Mutating a nanobody against a bacterial phosphomevalonate dehydratase small subunit-like protein

The surface covered by this nanobody was mostly helical, with aromatic and aliphatic side chains lying beside a glutamine and several charged residues. It belonged to a bacterial phosphomevalonate dehydratase small subunit-like domain-containing protein, and the sequence used may be a single domain of it. All structures and binding outcomes here were predicted by computation, and none was measured.

Target sequence: MAETSWQARGVVRGVADGAALVSQTALSFLGDLDIRSGRVVGRSSDLCGECVAGRVLVLPASRGSAGAWRFLYQLKMHDTHPAALILREMPDPSVTQGAILAEVPVVVAPEGTFWTNMRGGDILRVDGSSGRIERCQR

Starting nanobody: QVQLQESGGGLVQAGGSLRLSCAASGSITSGDLAGWYRQAPGKQREFVAISFLTITRYAGSVKGRFTISRDNAKNTVYLQMNSLEPEDTAVYYCNVRTEDNAYWGQGTQVTVSA

A model of the two together, with the target as the first chain:
């Protein structure tokens, strides 16, 4: 039976769902995204050209400088922000603070079956308080 | 360069209230991110509240009981803590984040007895 639920570490509370957008590379909230469109413009990202708006981003890591919190807030103001973040590694503090401002749930999923079972386009529900990740039926 | 100094901590019985203050040595504006964090013994520092422009956000465990506010004319950030519980016992830290820098205070102890 394929897994449909996983336990992660909750980092930023909130509940959201969206289609998964899966990357094998880190994403920089200062350098890789266009605020107005939500599109990935960073050339080093394997998501380049994709739109993050309303998606559950599944990333090995996210990067940010001291100013990433402000950038995440700006995405929220343009309604181009992701629905949630699922990360392999803990985010930088600036990214965490920005996600709190933007009300973007964040979890850190442990090494294991989540990462081997994840498919782009799956509808995922993320609960940043409990750490629960669920694959939803359409 | 901004230095932050917290005050207002102390010992209080469950159900009581405290108001924490964080005085900044330099100008802070509504465009700077201000926040409160806490650390109980043996635990990681955890988010309590943040303020940016007209927006406030709270940890779920304190929402409805704690209120962050700021007086930018006095370069001061406040945390009003009502209905305190023993689980709120921690060192409380003030944080201000500008575009380029983050500043932390040294902390003030809050102890809530049953």
């Amino acid at each position: 039976m394929a897994e449909t639920s996983w336990q992660a570490r909750g980092v930023v509370r909130g509940v959201a769902d969206g289609a998964a957008l899966v990357s094998q590379t880190a994403l920089s909230f200062l350098g890789d995204l266009d605020i107005r469109s939500g599109r990935v413009v960073g050339r080093s990202s394997d998501l380049c050209g994709e739109c993050v708006a309303g998606r559950v981003l599944v990333l090995p890591a996210s990067r940010g400088s001291a100013g990433a919190w402000r950038f995440l807030y700006q995405l929220k103001m343009h309604d181009t922000h992701p629905a949630a973040l699922i990360l392999r590694e803990m985010p930088d503090p600036s990214v965490t603070q920005g996600a709190i401002l933007a009300e973007v749930p964040v979890v850190v999923a442990p090494e294991g079956t989540f990462w081997t079972n994840m498919r782009g386009g799956d509808i995922l529900r993320v609960d940043g308080s409990s750490g629960r990740i669920e694959r939803c039926q359409r | 360069q901004v230095q932050l100094q917290e005050s207002g901590g102390g010992l209080v019985q469950a159900g009581g209230s405290l108001r924490l203050s964080c005085a900044a040595s330099g100008s802070i504006t509504s465009g700077d991110l201000a926040g409160w964090y806490r650390q109980a013994p043996g635990k990681q520092r955890e988010f309590v509240a943040i303020s940016f422009l007209t927006i406030t956000r709270y940890a779920g465990s304190v929402k409805g009981r704690f209120t962050i506010s700021r007086d930018n004319a006095k370069n001061t950030v406040y945390l009003q803590m009502n209905s305190l519980e023993p689980e709120d016992t921690a060192v409380y830290y003030c944080n201000v984040r500008t575009e380029d820098n983050a500043y932390w205070g040294q902390g003030t102890q809050v102890t809530v007895s049953a």

The target's helices presented Trp69, Tyr73, Ile100 and Leu101 as a hydrophobic patch, with Gln97 and Arg70 offering hydrogen bonds and Glu103 a negative charge from a nearby loop. Each candidate was compared with the baseline, meaning the best design so far, which at first was the starting nanobody.

The first candidate carried F52H in CDR2, where Phe52 had packed against the target's Trp69, Tyr73 and Leu101. It ranked about the same and was not kept. Histidine touched the same residues, although the binder's Leu53 lost contact with the target's Tyr73. A flat ring of another kind apparently served about as well.

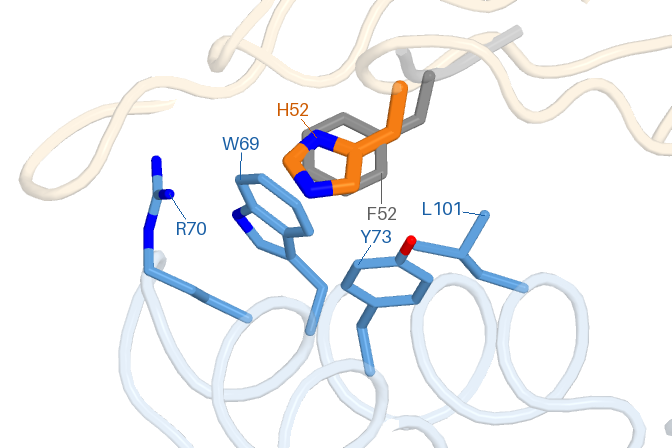
F52H is shown with the old side chain in gray, the new one in orange, and the target's Trp69, Arg70, Tyr73 and Leu101 in blue. In every panel, a dashed line is a polar contact in that particular model; a bond that most other predictions lack is treated as absent in the text.

I50E, also in CDR2, replaced an isoleucine that rested on the target's Ile100 and Leu101. Predicted binding was far weaker, and the mutation was dropped. The nanobody could not be placed reliably, so its new contacts were unknown. Burying a carboxylate against hydrocarbon probably cost it its water with no compensating partner.

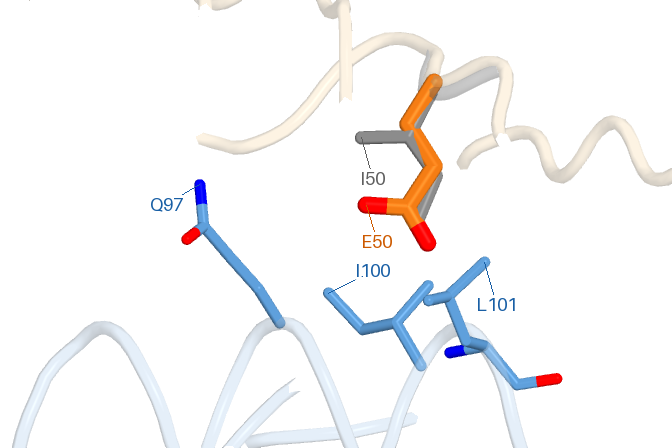
I50E is overlaid on the baseline pose beside the target's Gln97, Ile100 and Leu101.

In CDR1, L33E changed a leucine that lay against the target's Trp69 and Gln97. This candidate ranked worse and was set aside. No dependable binding arrangement emerged, plausibly because a charged group made a poor cover for the tryptophan ring.

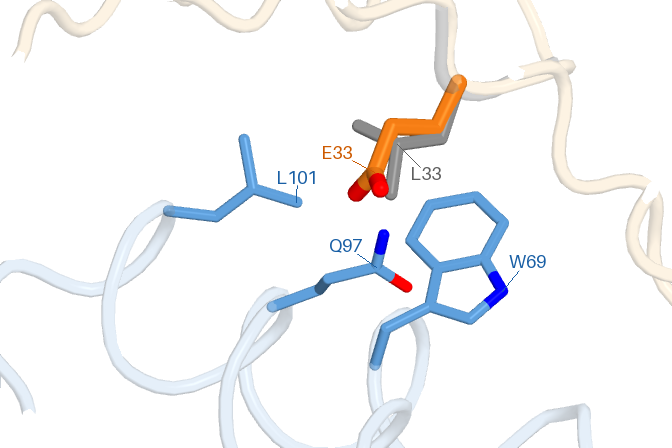
L33E is overlaid on the baseline pose with the target's Trp69, Gln97 and Leu101.

F52E put an acid in place of the ring that met the target's Trp69, Tyr73 and Leu101. It was predicted to destabilize the complex greatly, so Phe52 stayed. The docking was uncertain, but glutamate likely gave up ring packing while bringing charge into a nonpolar site.

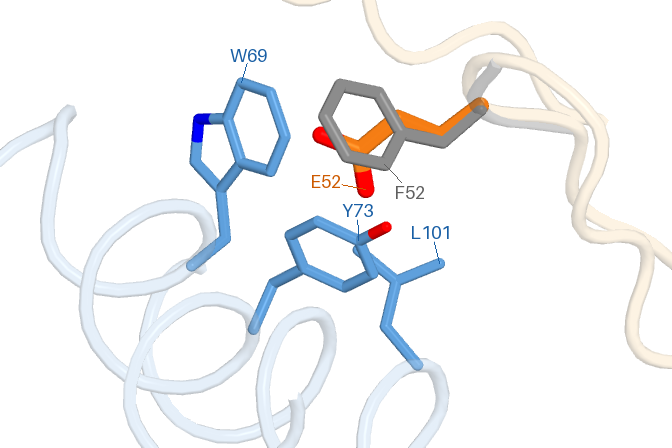
F52E is superimposed on the baseline pose near the target's Trp69, Tyr73 and Leu101.

F52R brought the opposite charge to the same phenylalanine's place on the hydrophobic patch. It ranked far worse and was discarded, again without a trustworthy pose. Arginine can stack on aromatic rings, but this site appeared to tolerate neither sign of charge.

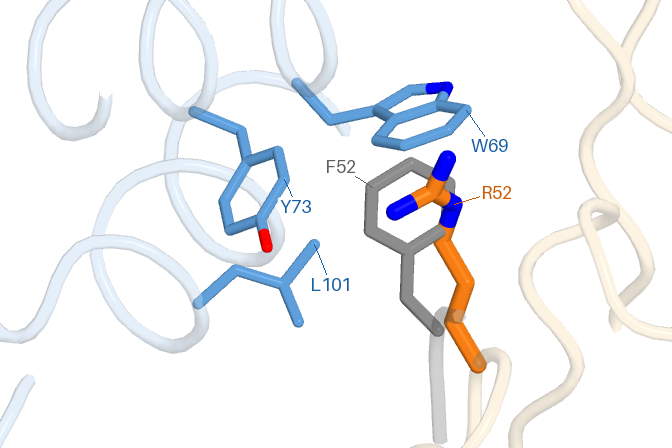
F52R is shown with the target's Trp69, Tyr73 and Leu101.

L33N exchanged the leucine on the target's Trp69 and Gln97 for a neutral amide of similar size. Predicted binding was much weaker, and Leu33 remained. The complex could not be modelled with confidence. Together with L33E, this suggested that losing nonpolar surface was harmful here even when no charge was added.

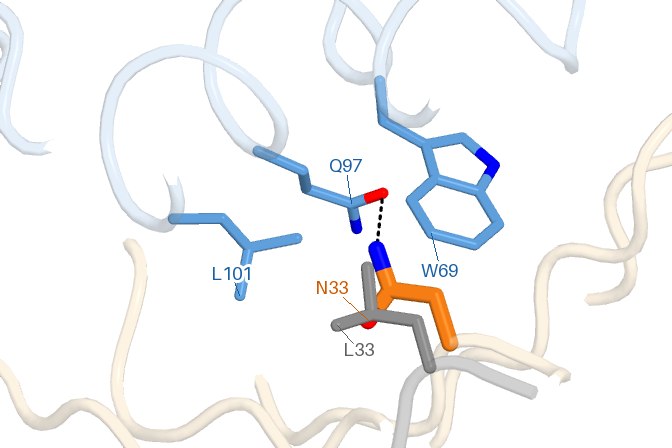
L33N appears beside the target's Trp69, Gln97 and Leu101.

In CDR3, R97N shortened an arginine that packed against the target's Trp69, Ser94 and Gln97 and hydrogen-bonded to that glutamine. The candidate ranked better and became the baseline. Asparagine kept the Trp69 contact and the hydrogen bond, while the binder's Arg57 lost its bond to the target's Leu101 backbone and its packing on Glu103. The contacts alone did not explain the gain, though a compact, neutral side chain may have been cheaper to bury.

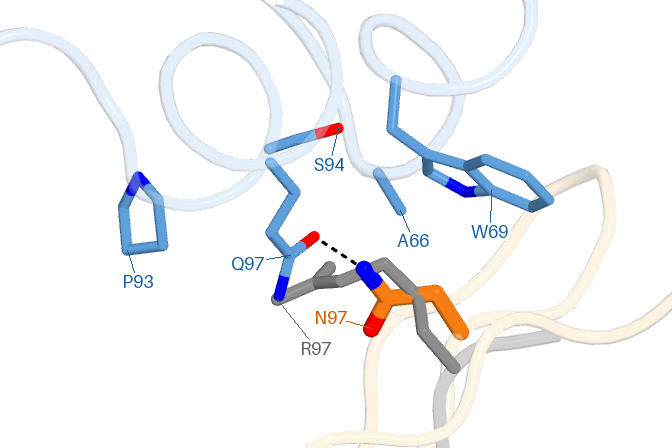
R97N is shown among the target's Ala66, Trp69, Pro93, Ser94 and Gln97.

E99G removed a CDR3 side chain that only grazed the target's Gly67 and Arg70. Predicted binding was essentially unchanged, and the baseline kept Glu99. Glycine made the same faint contacts, so the glutamate seemed to contribute little in this design.

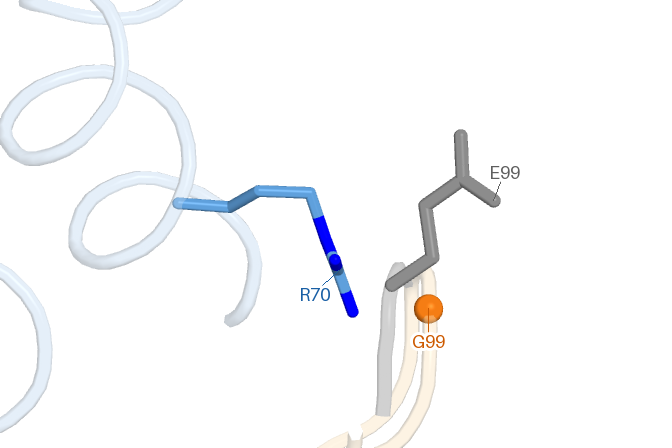
E99G is shown near the target's Arg70.

G31S added a small side chain in CDR1, where the glycine backbone hydrogen-bonded to the target's Arg70. The ranking hardly moved, and the mutation was not adopted. Serine preserved the bond, as was reasonable for an interaction made by the main chain.

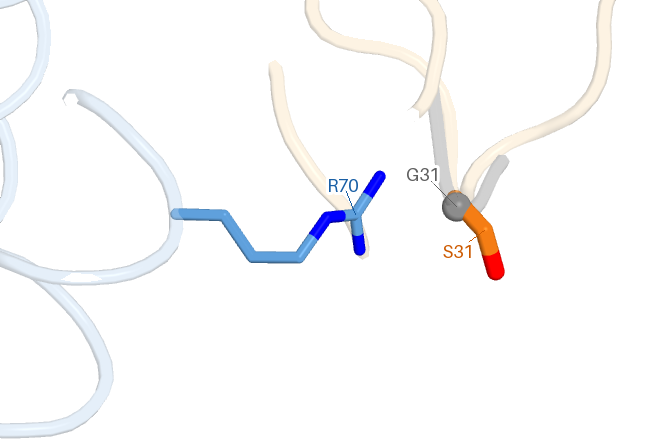
G31S appears next to the target's Arg70.

F52L offered an aliphatic side chain where phenylalanine contacted the target's Trp69, Tyr73 and Leu101. It ranked worse and was rejected. Leucine reached the same partners, but the binder's Gly31 lost its backbone bond to the target's Arg70. Since histidine had been tolerated, this position seemed to favor a flat aromatic ring over hydrophobicity alone.

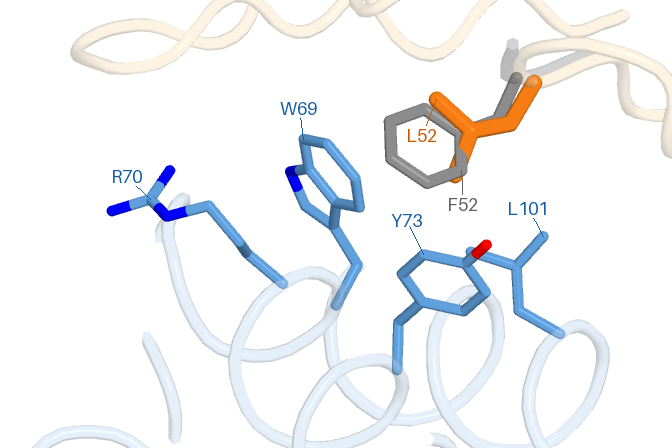
F52L is shown with the target's Trp69, Arg70, Tyr73 and Leu101.

D100E lengthened a CDR3 acid that made only glancing contact with the target's Ala66. The candidate was about level with the baseline, which stood. Glutamate remained just as peripheral, which probably explained why the extra length mattered so little.

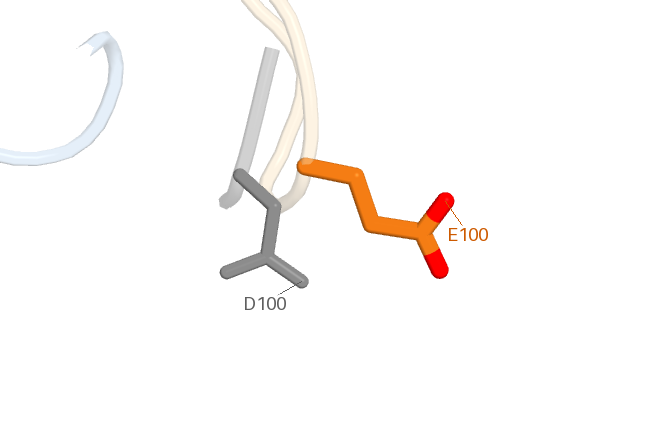
D100E is shown with no target residue close enough to be drawn.

I55F enlarged a CDR2 residue that leaned on the target's Tyr73. Predicted binding was weaker, so Ile55 was retained. The phenylalanine scarcely reached the tyrosine, suggesting that the rigid ring could not settle where the branched side chain had fitted.

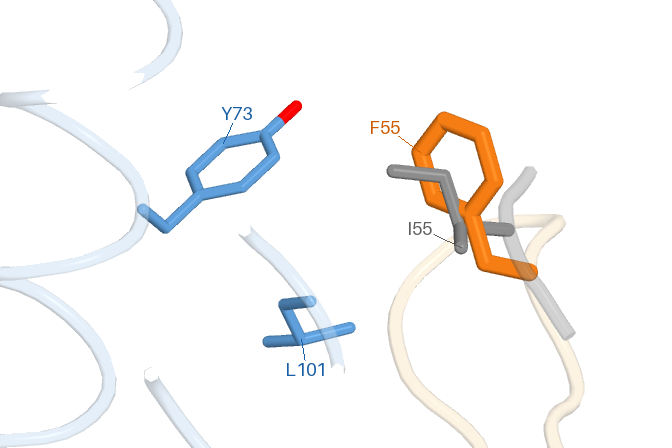
I55F appears beside the target's Tyr73 and Leu101.

A102M extended a CDR3 alanine that sat against the target's Ala66. It was predicted to stabilize the complex and joined R97N in the baseline. Methionine packed against the target's Pro93 and Ser94, and the binder's Arg57 regained its packing on the target's Glu103. The long, flexible side chain probably helped by covering surface beyond alanine's reach.

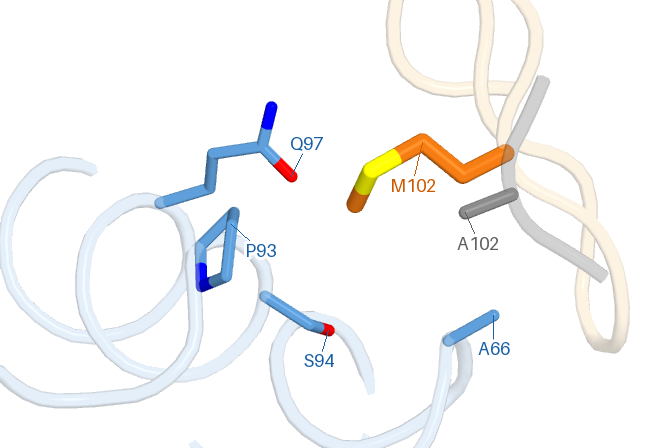
A102M is shown with the target's Ala66, Pro93, Ser94 and Gln97.

L33I moved the branch point of the leucine that touched the target's Trp69 and Gln97. This candidate ranked worse and was not carried forward. Isoleucine kept both contacts and added the target's Leu101. The binder's Asn97 gained hydrogen bonds to the target's Ser94 and Ala66 backbone, and the binder's Trp104 met the target's Pro93. However, CDR2 lost packing, Ile55 from the target's Tyr73 and Arg57 from the target's Glu103. The altered shape may have shifted the nanobody at the expense of that loop.

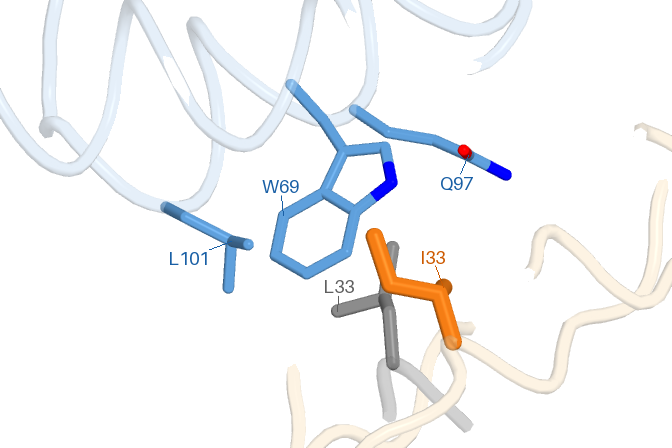
L33I is shown against the target's Trp69, Gln97 and Leu101.

I55F was then tried on the baseline containing Met102, where Ile55 still rested on the target's Tyr73. Predicted binding was again weaker, and isoleucine stayed. The ring only brushed the tyrosine, and although the binder's Trp104 reached the target's Pro93, the binder's Arg57 lost both its packing and its salt bridge with the target's Glu103. Poor fit of the ring seemed the likely cause in both backgrounds.

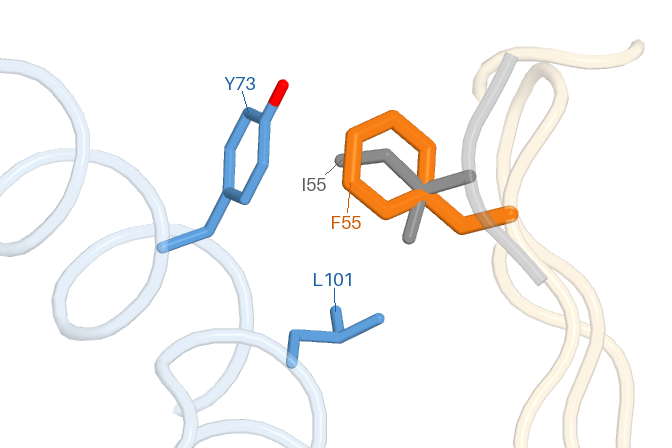
I55F is drawn with the target's Tyr73 and Leu101.

E99G was also repeated on this baseline, where Glu99 lightly touched the target's Ala66, Gly67 and Arg70. It ranked far better and was adopted. Gly99 formed a backbone-to-backbone hydrogen bond with the target's Gly67, and the binder's Asp32 gained a salt bridge to the target's Arg70. The binder's Arg57 and Asn97 also bonded to the target backbone, at Ile100 and Ala66 respectively. Glycine's flexibility may have let CDR3 settle closer. Because the earlier, neutral attempt differed only in lacking A102M, the benefit appeared to depend on that methionine.

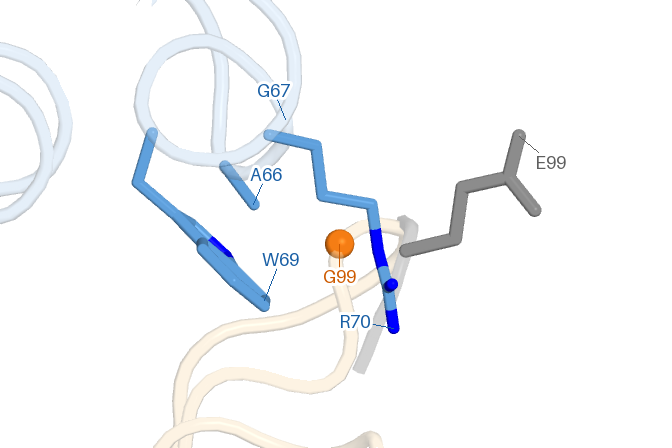
E99G is shown with the target's Ala66, Gly67, Trp69 and Arg70.

The best design overall combined R97N, E99G and A102M, all in CDR3. It ranked far better than the starting nanobody, and its interface was predicted with confidence.

Final nanobody: QVQLQESGGGLVQAGGSLRLSCAASGSITSGDLAGWYRQAPGKQREFVAISFLTITRYAGSVKGRFTISRDNAKNTVYLQMNSLEPEDTAVYYCNVNTGDNMYWGQGTQVTVSA

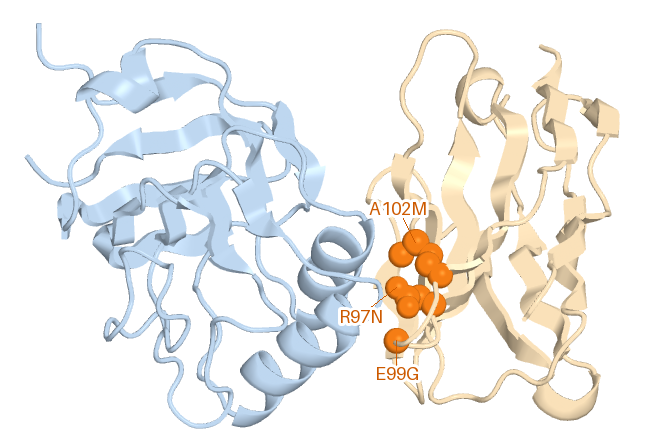
The whole final complex is shown with the target in pale blue, the binder in pale orange, and the side chains that differ from the start as orange spheres.

Against this target, the predictions favored a closely fitted nonpolar cover for the helical patch: leucine at binder position 33, isoleucine at 50 and 55, and an aromatic ring at 52. Around it, the binder's Tyr37, Asn95 and Asn97 hydrogen-bonded to the target's Gln97, while the binder's Asp32 and Arg57 paired with the target's Arg70 and Glu103, although of these polar positions only 97 was varied. In CDR3, the predictions preferred a short amide at 97, methionine at 102 to reach the target's Pro93 and Ser94, and, alongside that methionine, glycine at 99. Small changes at binder positions 31 and 100 made little difference. The changes to avoid, by these predictions, were charge at 33, 50 or 52, asparagine or isoleucine at 33, leucine at 52, and a bulky ring at 55.